# Editing a nanobody against ApaG

The surface in question is a stretch of β-strands, bordered by loops and a short helical segment, on the Co2+/Mg2+ efflux protein ApaG from Flavobacteriales. The binder is a nanobody with three variable loops, CDR1, CDR2 and CDR3. All structures and binding effects here come from computation, not experiment.

Target sequence: MTTALNSGIIISVDSRYEEKFSNPIAKLYLFSYGIRIENKNEGAIQLISRYWKITDSNTHEREVKGEGVIGEKPIIKPGESYTYRSSCDFTTDMGKMSGYYVMKNLESGLNFNVEIPEFSLIVPYKLN

Starting nanobody: EVQLVESGGGLVQTGDSLRLSCAASGSGRTLIVMAWFRQAPGKQRELVARVVGLDDTKYADFAKVRFTISRDTAKQTVYLQMSSLRPEDTAVYYCAVQLRLWDYWGQGTQVTVSS

Computed backbone of the complex, before any changes:
Amino acid sequence: MTTALNSGIIISVDSRYEEKFSNPIAKLYLFSYGIRIENKNEGAIQLISRYWKITDSNTHEREVKGEGVIGEKPIIKPGESYTYRSSCDFTTDMGKMSGYYVMKNLESGLNFNVEIPEFSLIVPYKLN
Amino acid sequence: EVQLVESGGGLVQTGDSLRLSCAASGSGRTLIVMAWFRQAPGKQRELVARVVGLDDTKYADFAKVRFTISRDTAKQTVYLQMSSLRPEDTAVYYCAVQLRLWDYWGQGTQVTVSS
Repeated sequence: MTTALNSGIIISVDSRYEEKFSNPIAKLYLFSYGIRIENKNEGAIQLISRYWKITDSNTHEREVKGEGVIGEKPIIKPGESYTYRSSCDFTTDMGKMSGYYVMKNLESGLNFNVEIPEFSLIVPYKLN
Repeated sequence: EVQLVESGGGLVQTGDSLRLSCAASGSGRTLIVMAWFRQAPGKQRELVARVVGLDDTKYADFAKVRFTISRDTAKQTVYLQMSSLRPEDTAVYYCAVQLRLWDYWGQGTQVTVSS
């Protein structure tokens, strides 16, 4: 689990290897990851868009940009949290993800970026 | 390319039940994230329910009691069982899935609930 605080926003990440959906023989390694976003600001914020940089252990990189998360643009009130879970696939048994959210301060109307701390996605048998 | 076909919508009366289905094809593998959204006229699209993996579900507050999401992994199909329908549930219902970090959407199925 990886946690970071930026711009009054706490982001926590956990990841899970999805063994039943994976097929190592076919070089398909599927993971899910959970995100918790806690708003420590005094005003409400809205998640507008996401950017991901995904790197396999073979150094191949991918980028994803999209509106919202899992079809939502959640509004997070002061002191509240929002959680979601999504998925990522790799052709190798480990990789990493990093990125940022574009957030909107609903009182000022201004957008700001919140970095997502880099986290690793590693098949359990690779962990010592 | 992923293709999504929703079905099961229609005109019903207050108190009725409907079961929506969404069949996915073309993914080449089992989908992990599947969801239902709805959009009423003049309103923003909103989550109804999602499932991640076999049983990790989340429901919107309005759906928690009256709606149930389920899936058939072998058929690559996600369902939305809707009960005790109300006129406020009138909307186009969309299926959504995520494959390789990209969202895919169906064309939607209309649900109309008359009083």

Residues are numbered sequentially along each chain, not by an antibody scheme. Each round edits the parent sequence, the best design so far, and is compared with it. At the outset, the model cannot place the nanobody on the target with confidence.

## Round 1: W102Y

The CDR3 edit W102Y makes the nanobody far more likely to bind, by the model. A defined complex appears, with the new Tyr102 resting against the target's Val64. A smaller ring with a polar tip may suit this spot, though there is no reliable earlier structure for comparison. The edit enters the parent sequence.

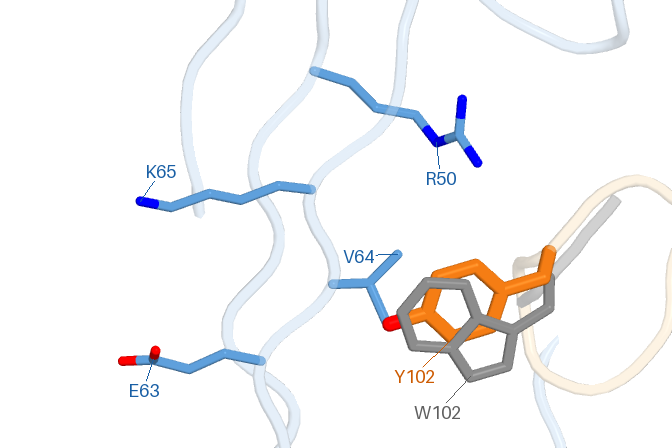
W102Y beside target Arg50, Glu63, Val64 and Lys65, with the old side chain gray, the new one orange and target residues blue. Only one of the repeated predictions is pictured each time, with dashes for its possible hydrogen bonds; the discussion ignores those that don't recur across predictions.

## Round 2: L99R

With L99R, also in CDR3, predicted binding becomes less likely. Leu99 only grazes the target's Asp89, and arginine, despite its complementary charge, finds no lasting partner. Binder Arg29 also leaves target Leu30. New contacts elsewhere, including a salt bridge from binder Asp56 to target Arg16, apparently do not compensate. Leu99 stays.

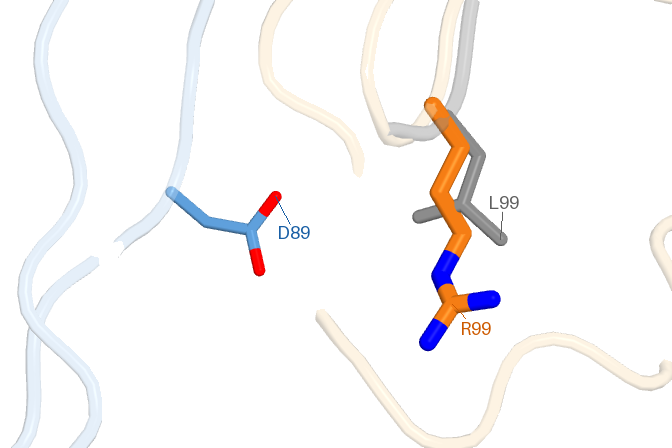
L99R near target Asp89.

## Round 3: Y102F

Y102F lowers the modelled likelihood of binding. Phenylalanine lacks only tyrosine's hydroxyl, yet it fails to hold the contact with target Val64, and binder Arg50 loses target Ile70 and Glu72. The hydroxyl may help seat the ring. Tyr102 is kept.

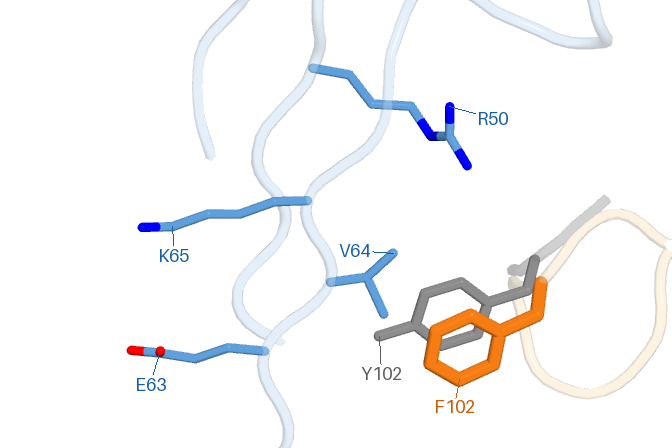
Y102F with target Arg50, Glu63, Val64 and Lys65.

## Round 4: V33I

After V33I in CDR1, the model finds binding about as likely as before. Valine touches target Ile70 and Ser86, whereas isoleucine keeps only Ser86. The Asp56 bridge to target Arg16 appears while other contacts lapse, so the extra carbon seems to bring no net benefit. The parent sequence is unchanged.

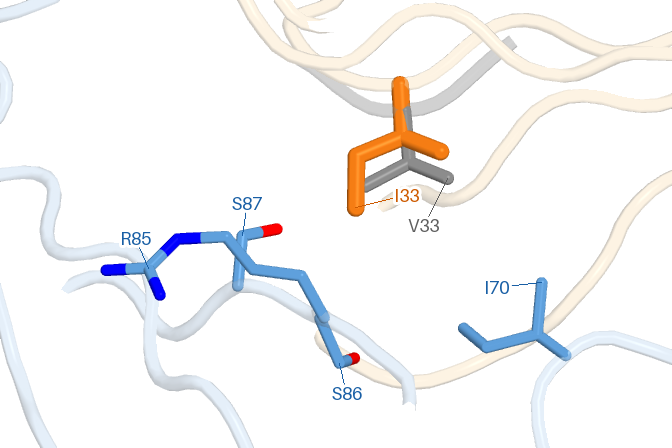
V33I among target Ile70, Arg85, Ser86 and Ser87.

## Round 5: V52I

The CDR2 edit V52I leaves the design far less likely to bind, by the model. Both side chains lie against target Arg85, so the contacts do not explain the drop. Space may be too tight for an added methyl group. Val52 remains.

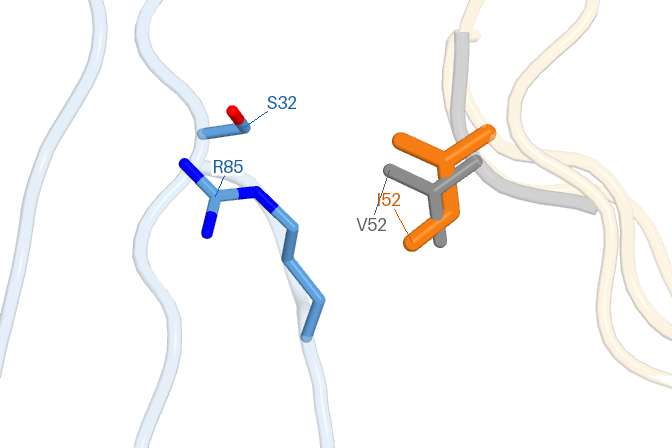
V52I beside target Ser32 and Arg85.

## Round 6: Q98E

Q98E, in CDR3, makes predicted binding more likely. Glutamine hydrogen-bonds to target Ser86 and Ser87, including the latter's backbone. Glutamate keeps a bond to Ser87 and touches Ile70, and its carboxylate is a good acceptor for serine hydroxyls.

Elsewhere, binder Leu54 meets target Lys20, binder Arg71 meets Phe21, and the Asp56 bridge to Arg16 forms, while binder Arg50 loses Ile70 and Glu72. Similar shifts accompany unfavorable edits, so they cannot by themselves explain the gain. Glu98 is carried forward.

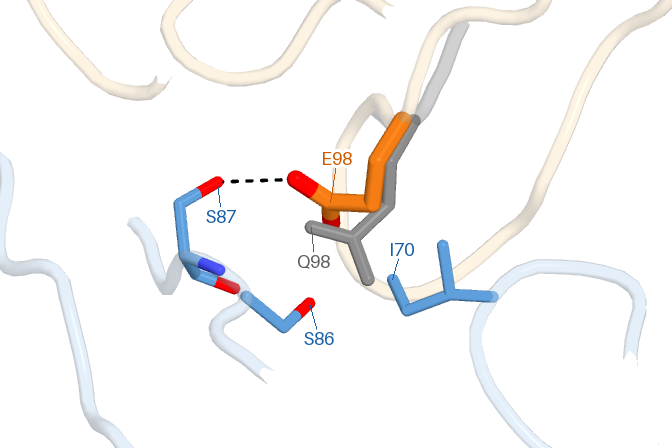
Q98E with target Ile70, Ser86 and Ser87.

## Round 7: R29K and E98R

Together, R29K in CDR1 and E98R in CDR3 make binding far less likely in the model, which no longer settles on a complex. In the parent sequence, Arg29 lies against target Leu28 and Leu30 and forms a salt bridge with Asp89, while Glu98 bonds to target Ser87. Lysine keeps the charge at 29 but lacks arginine's flat guanidinium group; arginine at 98 reverses the charge and adds length. Either could be responsible, and neither is kept.

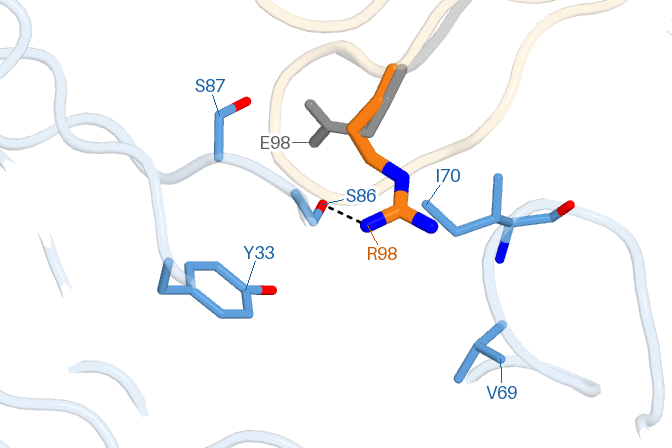
E98R near target Tyr33, Val69, Ile70, Ser86 and Ser87.

## Round 8: L101W

L101W in CDR3 leaves the predicted chance of binding essentially level. Leucine sits in a largely hydrophobic patch of target Tyr33, Ile54, Val64, Cys88 and Met97. Tryptophan gives up Tyr33, reaches Arg62 and Asp89, and preserves the backbone hydrogen bond to target Arg50. The patch seems to accept a larger group without rewarding it, and Leu101 stays.

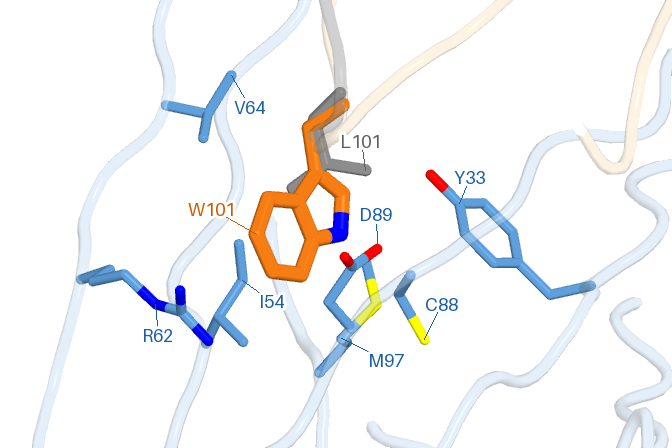
L101W amid target Tyr33, Ile54, Arg62, Val64, Cys88, Asp89 and Met97.

## Round 9: I32V and D103L

A design carrying I32V in CDR1 and D103L in CDR3 is far more likely to bind, by the model. Valine retains isoleucine's contacts with target Phe21, Leu30 and Ser87 but withdraws from the charged Glu18. Leucine gives up aspartate's hydrogen bond to the backbone of target Gly71 and puts a nonpolar group against Ile70, plausibly a better match than a charge.

Binder Glu98 also gains a hydrogen bond to target Ser86, and framework Thr73 reaches Phe21, although binder Arg100 loses its bridge to Asp89. The credit cannot be divided between the edits, and both join the parent sequence.

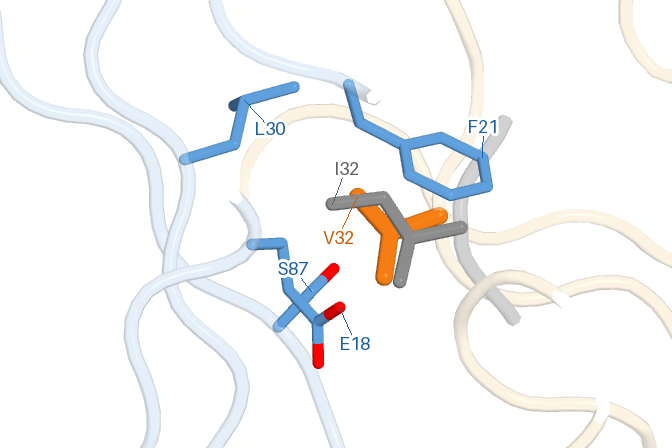
I32V with target Glu18, Phe21, Leu30 and Ser87.

## Round 10: V32W

Binding is predicted to be less likely with V32W. Tryptophan keeps valine's partners and spreads to target Glu18, Ser32, Arg85 and Ser86. However, binder Val33, Val52 and Leu54 lose target Ser86, Arg85 and Lys20, respectively. The bulky ring probably displaces its neighbors, so Val32 is retained.

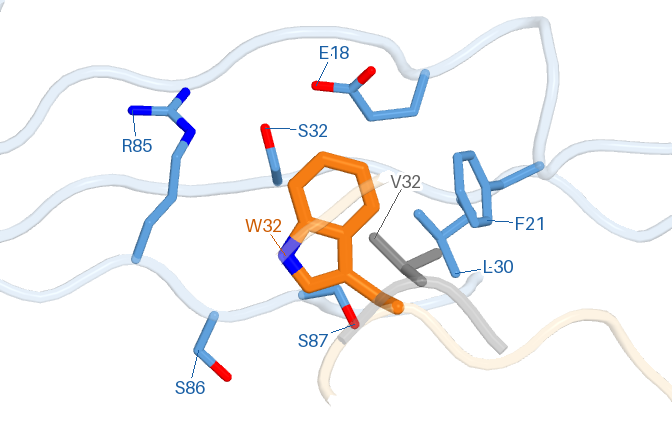
V32W among target Glu18, Phe21, Leu30, Ser32, Arg85, Ser86 and Ser87.

## Round 11: Y102R

Y102R gives a nanobody that is less likely to bind, according to the model. In the current parent sequence, Tyr102 both touches target Val64 and hydrogen-bonds to the backbone of Lys65. Arginine merely brushes target Arg50 and Lys65, whose like charges may repel it. The site appears to favor a modest ring with a polar group, and tyrosine stays.

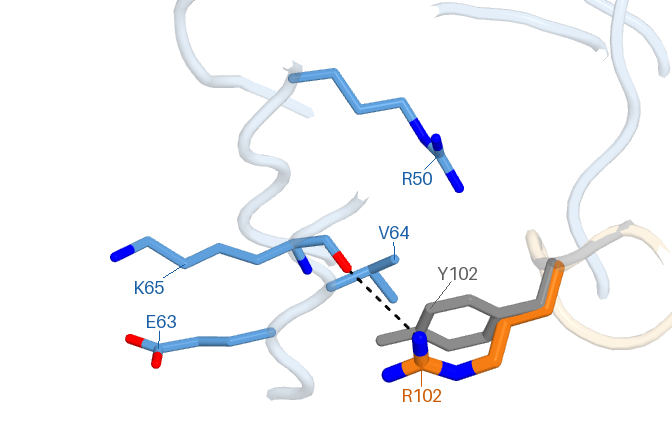
Y102R beside target Arg50, Glu63, Val64 and Lys65.

## Round 12: L54V

The CDR2 edit L54V makes little difference to the modelled likelihood of binding. Leucine spans target Lys20 and Phe21, while the shorter valine reaches only Phe21. The Lys20 contact therefore looks dispensable. The parent sequence keeps leucine.

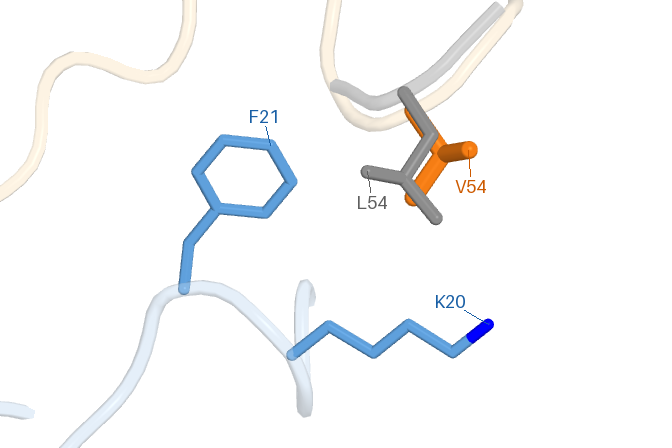
L54V against target Lys20 and Phe21.

## Round 13: V52I

V52I, now made in the updated parent sequence, renders predicted binding less likely, though by a smaller margin than before. Both residues again touch target Arg85, leaving the cause unclear. The repeated result is consistent with a tight space, and Val52 is kept.

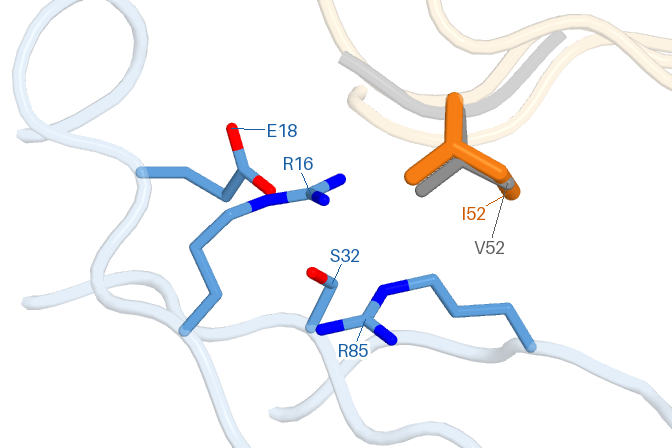
V52I with target Arg16, Glu18, Ser32 and Arg85.

## Round 14: L54M

With L54M, the design is about as likely to bind, by the model. Methionine covers target Lys20 and Phe21 just as leucine does. This position seems to accept varied nonpolar shapes so long as they reach Phe21. Leu54 remains.

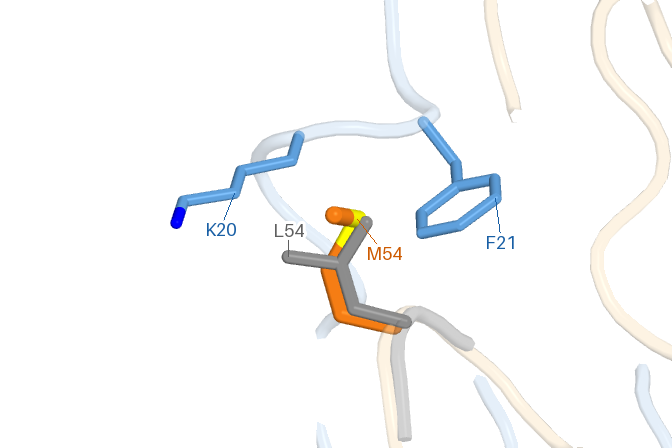
L54M against target Lys20 and Phe21.

## Round 15: L103G

L103G reduces the computed likelihood of binding. Leucine leans on target Ile70, which glycine hardly reaches. Lost hydrophobic contact, perhaps with added loop flexibility, probably accounts for the decline. Leu103 stays.

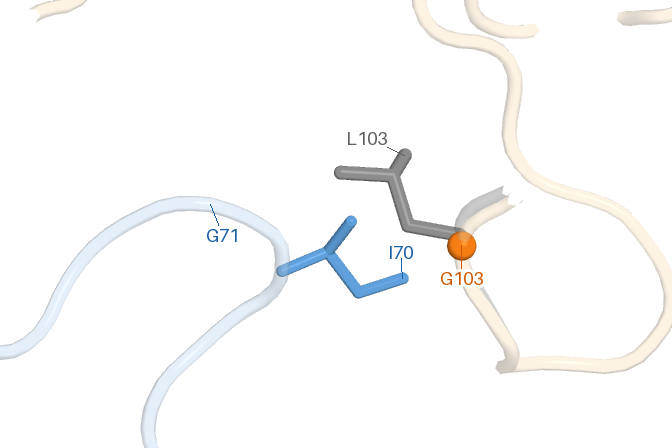
L103G near target Ile70 and Gly71.

## The resulting design

The best design is the parent sequence from round 9, carrying I32V, Q98E, W102Y and D103L. The model places it confidently and finds it far more likely to bind than the starting nanobody.

Final nanobody: EVQLVESGGGLVQTGDSLRLSCAASGSGRTLVVMAWFRQAPGKQRELVARVVGLDDTKYADFAKVRFTISRDTAKQTVYLQMSSLRPEDTAVYYCAVELRLYLYWGQGTQVTVSS

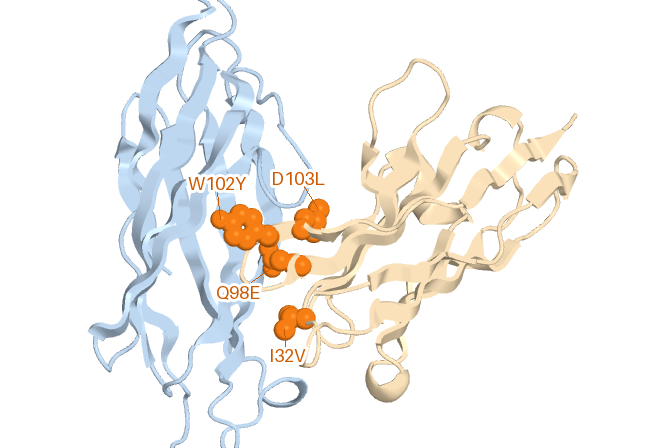
The whole final complex, with the target pale blue, the binder pale orange and side chains that differ from the start as orange spheres.

## What the target wants

The predictions favor a CDR3 that combines hydrogen bonding with nonpolar contact. That means glutamate at 98 for target Ser86 and Ser87, leucine or tryptophan at 101 for the patch around Ile54, Val64 and Cys88, tyrosine at 102 for Val64 and the Lys65 backbone, and leucine at 103 for Ile70.

In the other loops, they favor compact valines at 32, facing target Phe21 and Leu30, and at 52, facing Arg85. Position 33 tolerates valine or isoleucine, and 54 accepts leucine, valine or methionine against Phe21. Salt bridges from binder Arg29 to target Asp89, and from binder Asp56 to target Arg16 and Arg85, complete the modelled interface, although neither residue is tested alone.

The predictions disfavor tryptophan at 32, isoleucine at 52, arginine at 99, glycine at 103, any tested alternative to Tyr102, and the pairing of R29K with E98R. On this surface, a side chain's fit appears to matter more than how much of the target it touches.